The target is a membrane protein from Asticcacaulis, possibly a single domain of it.

Target sequence: MQHMGYLAIALICLTACSPASTDTAPAEDNSEPASAPAKVSALPAHSLNGVDLDQPLTLLGTEPFWSVTASPSGIVFKRPDEADITLSAAPFTAMADTAELRHDELTMTLTATTCSDGMSDRAYPLTAQVTYKGKIMQGCAAPTSDLQADRP

Starting minibinder sequence: QNALYFFWLVLNDDYTIEELREYMDRFLKKNPELADVLTKKFEELVKAKDTLERRRLAAEIMEEILKYRRQ

Structure prediction before any mutation:
Amino acid sequence: MQHMGYLAIALICLTACSPASTDTAPAEDNSEPASAPAKVSALPAHSLNGVDLDQPLTLLGTEPFWSVTASPSGIVFKRPDEADITLSAAPFTAMADTAELRHDELTMTLTATTCSDGMSDRAYPLTAQVTYKGKIMQGCAAPTSDLQADRP
Amino acid sequence: QNALYFFWLVLNDDYTIEELREYMDRFLKKNPELADVLTKKFEELVKAKDTLERRRLAAEIMEEILKYRRQ
């Protein structure tokens, strides 16, 4: 069994070689499984300012207070002194720096401009405008999951 | 600073009364000058008989906070 192609001398070298490198300590686990270049995919085809428009979005404002949730399950427009308005789901139509959703008397416009709600340190990725029965209301928009993740 | 989240939770019916009370207690500890204005309104909110009344009271609380901050 021996070696015959390479005599005993080769075996001695083999002994010295084997122990050193098989230590698992190094680290294959290290640094960067950088083999994952898929980590950075292209922006979603339907997006605005880095926000995927096909996920649940929350639009809200404070003068007056209002909120819209727009999601694949529907659109809900809420105001503190009025009954909720519930509409069927509809997609935003994206343009260069804006996106629009028109459904009945409700129009929602998103703009690729960061926004402050004036009450917190949160920066929203989008500016929002809602028009309902000729009344225009200003505000901000973000993914609903981002707002839910900041729950106190 | 979290006053908008208090309002948003109420407007979306996504809360327990205990959560709202803990939030208000922490807010008033940091903003004791608002206690006289807000404490009675908040107890009305806790006792509100339906969702629309609770939302209205939450909006009134937010208006008082905004008015204070703008003066």
């Amino acid at each position: 069994m021996q070696h015959m192609g390479y005599l005993a001398i080769a075996l001695i070298c083999l002994t010295a070689c084997s122990p050193a490198s098989t230590d698992t300590a190094p680290a294959e686990d290290n640094s960067e499984p950088a083999s994952a270049p898929a980590k950075v995919s292209a922006l979603p085809a339907h997006s605005l300012n880095g926000v995927d428009l096909d996920q649940p979005l929350t639009l809200l404002g404070t003068e007056p207070f209002w909120s819209v949730t727009a999601s694949p399950s529907g659109i809900v427009f809420k105001r503190p002194d009025e009954a909720d308005i519930t509409l069927s789901a509809a997609p935003f139509t994206a343009m260069a720096d804006t996106a629009e959703l028109r459904h009945d008397e409700l129009t929602m416009t998103l703009t690729a401009t960061t926004c402050s709600d004036g009450m917190s340190d949160r920066a929203y990725p989008l500016t929002a405008q809602v028009t309902y029965k000729g009344k225009i209301m200003q505000g901000c928009a973000a993914p609903t999951s981002d707002l839910q993740a900041d729950r106190p | 600073q979290n006053a908008l989240y208090f309002f948003w939770l109420v407007l979306n019916d996504d809360y327990t009364i205990e959560e709202l009370r803990e939030y208000m207690d922490r807010f008033l500890k940091k903003n004791p000058e608002l206690a006289d204005v807000l404490t009675k309104k908040f107890e009305e909110l806790v006792k509100a008989k339906d969702t629309l009344e609770r939302r209205r009271l939450a909006a009134e609380i937010m208006e008082e906070i905004l008015k204070y901050r703008r003066q």

All structures and binding effects described here are computational predictions, not experimental measurements.

The first candidate, Y5N, is expected to leave affinity about the same as that of the starting design. On the binder's first helix, Y5 rests against target D150, and the smaller asparagine keeps that contact while adding a hydrogen bond. The bond brings no evident benefit, so the starting design remains the running best.

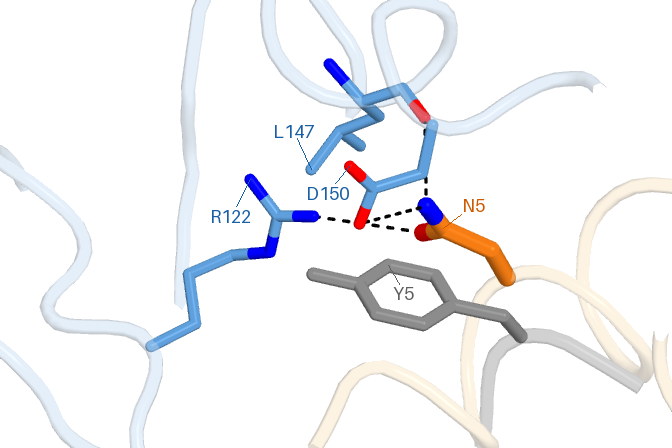
Y5N, with the old side chain in gray, the new one in orange, and target R122, L147 and D150 in blue. Dashes in these pictures mark polar contacts in a single prediction; the description keeps to bonds found in a majority of the models.

D14E/R55E is expected to reduce affinity. Binder loop residue D14 holds target R151 through a backbone hydrogen bond and a salt bridge, while R55, on the binder's fourth helix, pairs with target D84 near the like-charged K78. The candidate cannot be placed reliably on the target. Lengthening residue 14 or setting an acid against D84 could be responsible.

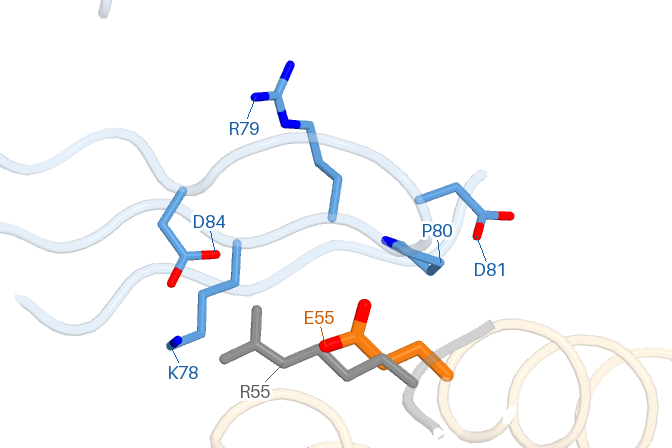
R55E with target K78, P80 and D84.

Lower affinity is also predicted for E19Y/R55W/M62W. The changes remove the binder's salt bridges from second-helix E19 to target R151 and from R55 to target D84, and enlarge a methionine lying against target F65 and M119. No dependable complex emerges, leaving lost charge pairs and crowding as possible explanations.

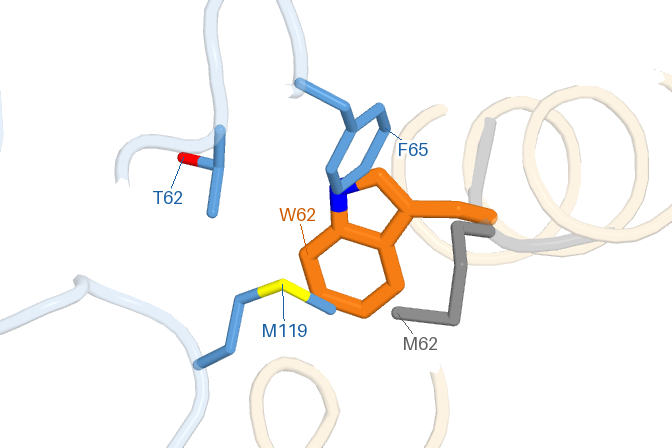
M62W laid onto the earlier design's pose, with target T62, F65 and M119.

Q1M makes no appreciable difference to predicted affinity. Neither glutamine nor methionine at the binder's N-terminus keeps in contact with the target, although binder R55 gains a contact with target P80.

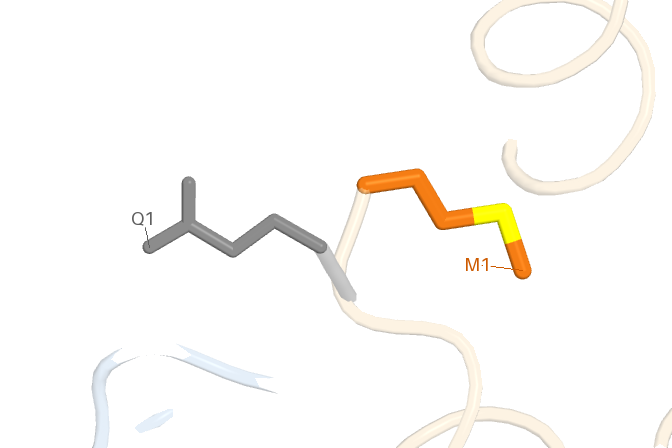
Q1M, with the old binder laid onto the new pose and no target residue close enough to draw.

With L9R/N12R, affinity is expected to hold steady. Both first-helix positions originally only graze the target. The new R12 hydrogen-bonds to target T69 and leans on K78, but R9 brings positive charge near target R151, and binder D14 loses its backbone hydrogen bond to that arginine. Gains and losses may cancel.

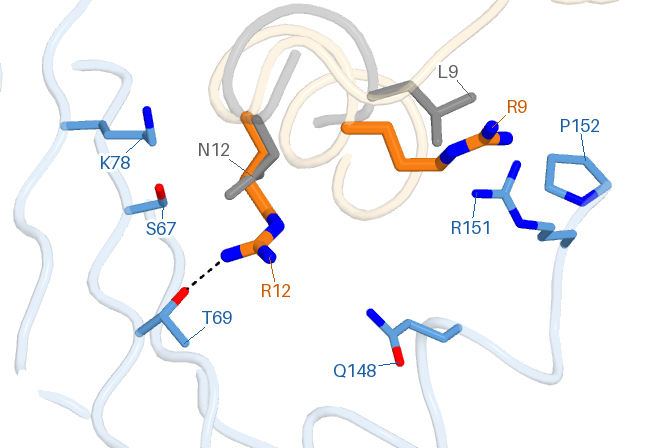
L9R/N12R with target T69, K78 and R151.

E19W/R55W is expected to reduce affinity. The salt bridges to target R151 and D84 are again given up for aromatic rings, and the binding mode becomes uncertain. Binder M62 is intact this time, which suggests that replacing the two charged residues is harmful in itself.

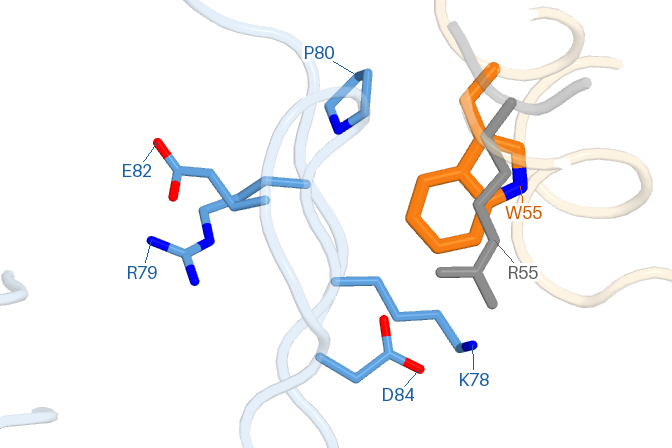
R55W with target K78, P80 and D84.

Predicted affinity hardly moves with L11I/M62I/E63K. On the first helix, I11 loses leucine's backbone hydrogen bond to target K78 but reaches P80. On the fourth, I62 keeps target F65 and loses M119, while binder K63 gives up the contact that glutamate made with F65. The set is tolerated but not retained.

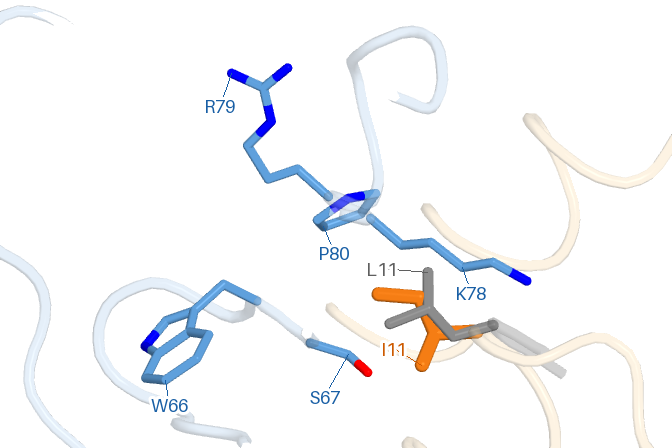
L11I with target K78, R79 and P80.

L9I is likewise predicted to be neutral. Either isomer only brushes target R151, and new contacts from binder Y5 to target R151 and P152 bring no clear advantage.

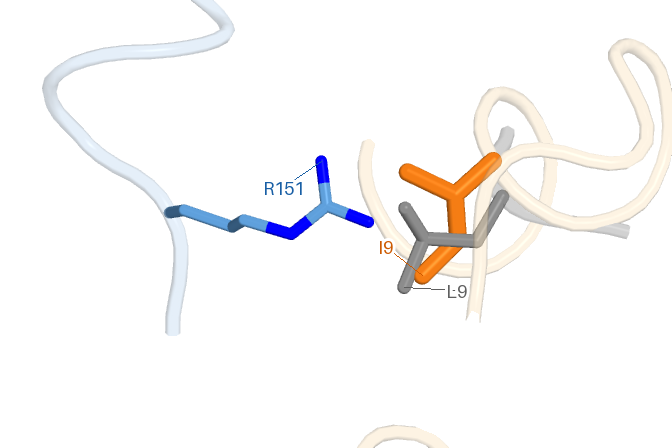
L9I beside target R151.

The candidate L11E/R56K is expected to reduce affinity. Binder L11 lies against target K78 and R79, whereas R56 scarcely reaches target D81. No trustworthy arrangement is found after the changes. Position 11 may need nonpolar surface despite its basic neighbours, though the two changes are not separated.

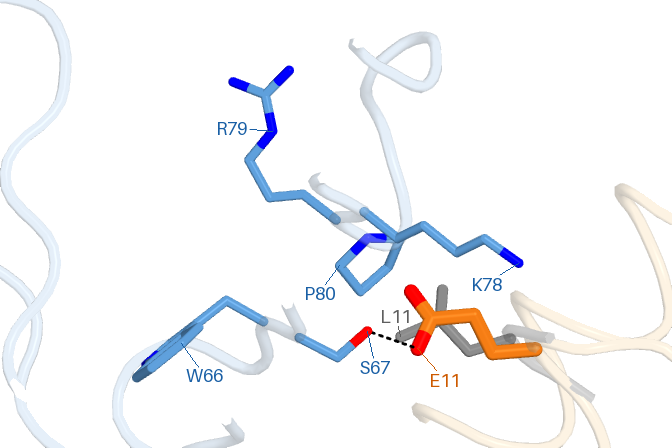
L11E with target W66, K78 and R79.

L66R is expected to enhance affinity. On the fourth helix, leucine sits against target F65 and M119. Arginine keeps the M119 contact, hydrogen-bonds to the backbone of target T62 and forms a salt bridge with target E63. Its long aliphatic stem and charged tip plausibly suit this boundary between nonpolar and acidic surface. The candidate becomes the running best.

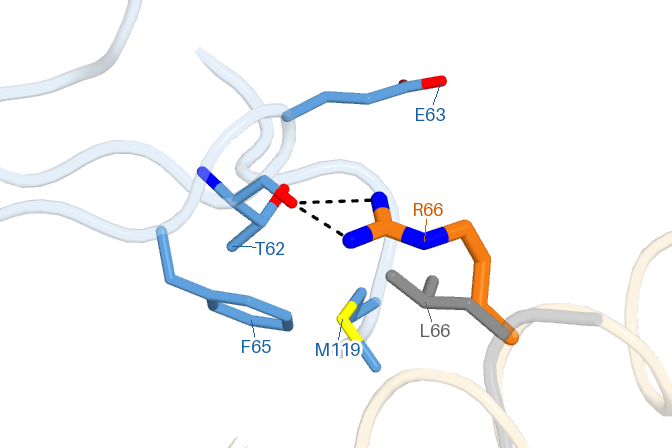
L66R with target T62, E63, F65 and M119.

On that background, Y5I/L11E/R70K is expected to reduce affinity sharply. Binder Y5 here touches target L147, D150 and R151 and hydrogen-bonds to the L147 backbone, but isoleucine retains only D150. E11 still meets target K78, and K70 preserves the salt bridge to target E63. The lost tyrosine contacts or the recurring glutamate may explain the decline.

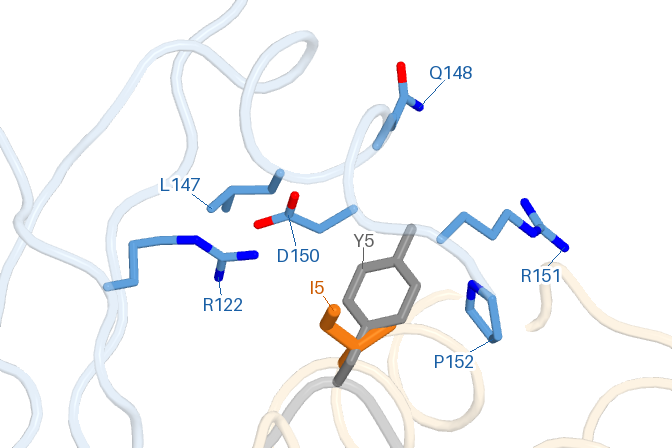
Y5I with target L147, D150 and R151.

For L11Y/M62I, a large loss of affinity is predicted. In the running best, L11 contacts target K78 and M62 contacts target F65 and M119, but the candidate has no reliable placement. The earlier tolerance of M62I casts suspicion on tyrosine, although the accompanying changes differed.

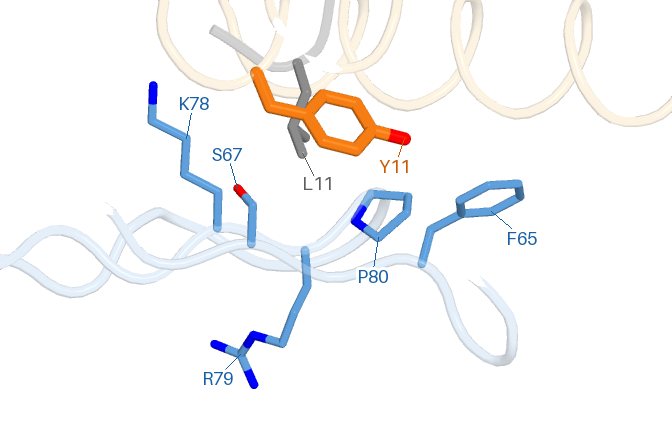
L11Y with target F65, S67 and K78.

E19P/R26M is expected to reduce affinity greatly. Both second-helix positions disengage, E19 from its salt bridge with target R151 and R26 from a glancing contact with target P152. Binder D14 also loses its backbone hydrogen bond to R151. Proline, which lacks an amide hydrogen, may additionally disturb the helix.

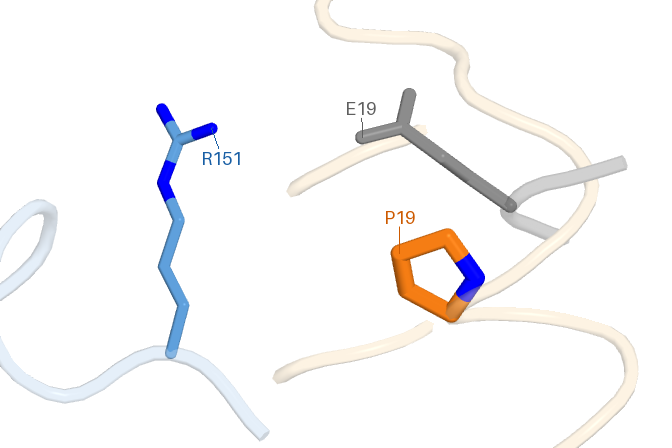
E19P beside target R151.

Q1N/L11W is expected to enhance affinity. Residue 1 stays out of contact. Where leucine touched only target K78, tryptophan spreads across target F65, W66, S67, K78, R79 and P80 and hydrogen-bonds to S67. The broad indole ring probably supplies the gain by spanning two target segments. Both changes join L66R in the running best.

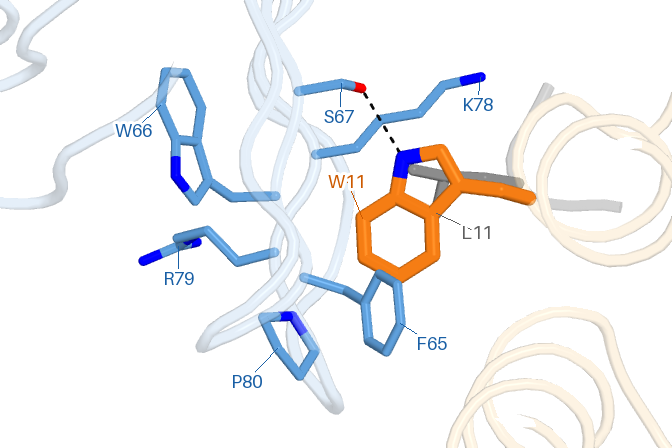
L11W with target F65, W66, S67, K78, R79 and P80.

Adding Y5N/L28R/D36E is predicted to enhance affinity further, and all three changes are carried forward. Binder residue 5 leaves target R151 and P152 to hydrogen-bond with target R122, while binder F6 takes up P152. R28 and E36, on the binder's second and third helices, make no lasting target contact, like the residues they replace. Y5N alone was neutral earlier, so the benefit may depend on the new background or on these other changes.

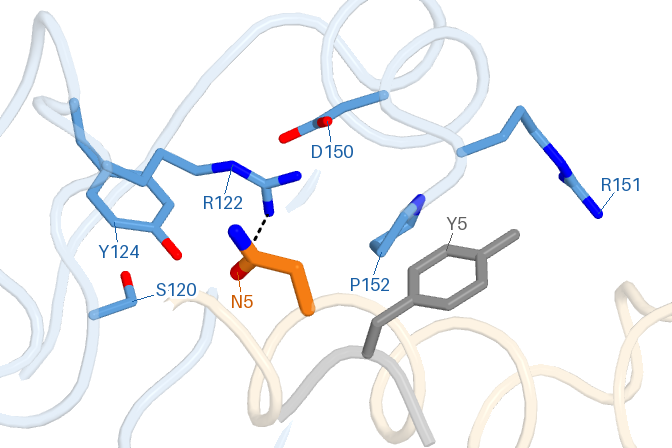
Y5N with target R122, R151 and P152.

F7W/W8L is expected to reduce affinity. On the first helix, W7 reaches target F65, which F7 does not steadily touch in the running best. However, L8 keeps only target L60 of the L60 and F65 pair covered by W8, and binder L4 loses target M119. Shifting tryptophan one position apparently fails to replace the original packing.

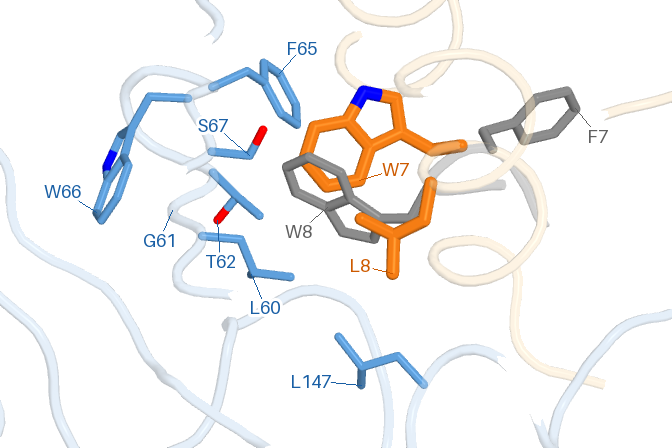
F7W/W8L with target L60, T62 and F65.

L4M leaves predicted affinity essentially unchanged. Methionine preserves this first-helix position's contacts with target M119 and S120 and adds T62 and F65, but binder W8 loses F65. The change may simply redistribute packing, and it is not kept.

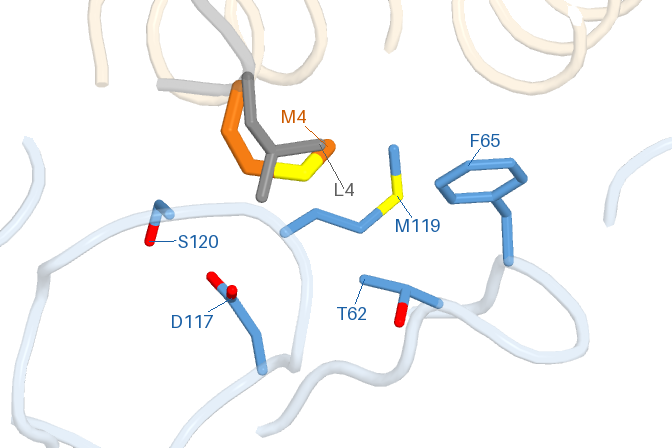
L4M with target T62, F65, M119 and S120.

W11N is expected to reduce affinity markedly. Asparagine retains the hydrogen bond to target S67 but none of the ring's broad packing, and a new salt bridge from binder D13 to target K78 does not compensate. This single change suggests that the value of W11 lies largely in the surface it covers.

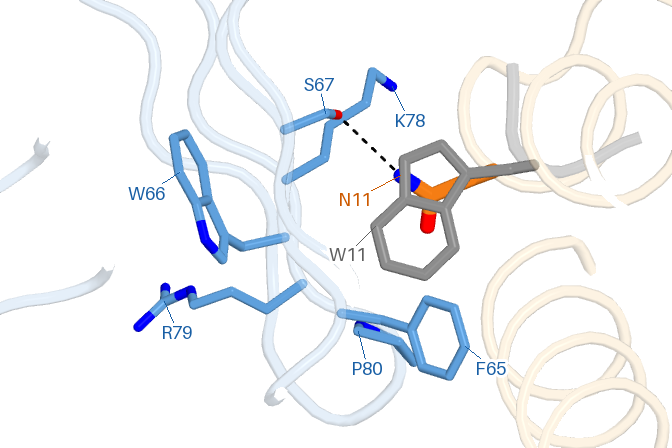
W11N with target F65, S67, K78 and P80.

L4M/F7W/N12M is expected to have little effect on affinity. M4 touches target M119 and S120 as leucine did, and position 7 has no persistent contact before or after. M12 exchanges a hydrogen bond to target K78 for contact with target L147, apparently an even trade. The running best stands.

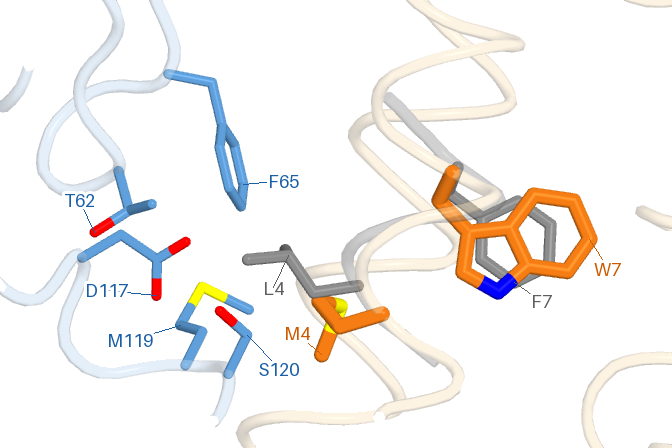
L4M and F7W with target F65, M119 and S120.

The best design overall carries Q1N/Y5N/L11W/L28R/D36E/L66R. Its interface is modelled with confidence, and its predicted affinity is far higher than that of the starting design.

Final sequence: NNALNFFWLVWNDDYTIEELREYMDRFRKKNPELAEVLTKKFEELVKAKDTLERRRLAAEIMEEIRKYRRQ

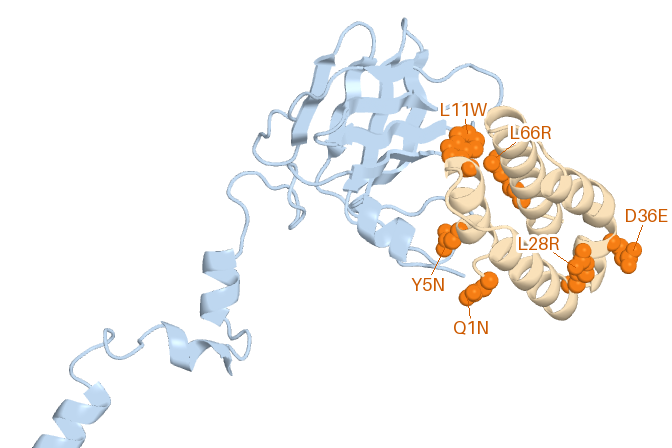
The final complex, with the target in pale blue, the binder in pale orange and side chains that differ from the start as orange spheres.

For this target, the predictions favor an aromatic centre on the binder's first helix, flanked by complementary charges. The best-supported choices are tryptophan at position 11, spanning target F65 to S67 and K78 to P80, and arginine at position 66, engaging target T62, E63 and M119. Binder W8 and nonpolar side chains at positions 4 and 62 cover target L60, F65 and M119. Asparagine at position 5 offers a hydrogen bond to target R122, though its own contribution is unresolved. Around this centre, the favored design pairs binder D14 and E19 with target R151, R55 with target D84, and R70 with target E63.

The predictions argue against asparagine at position 11 and, on the evidence of combined changes only, against glutamate or tyrosine there, shrinking W8, or replacing the charged residues at positions 19 and 55. Extra contacts from positions 4 and 12 are tolerated but are not expected to enhance affinity.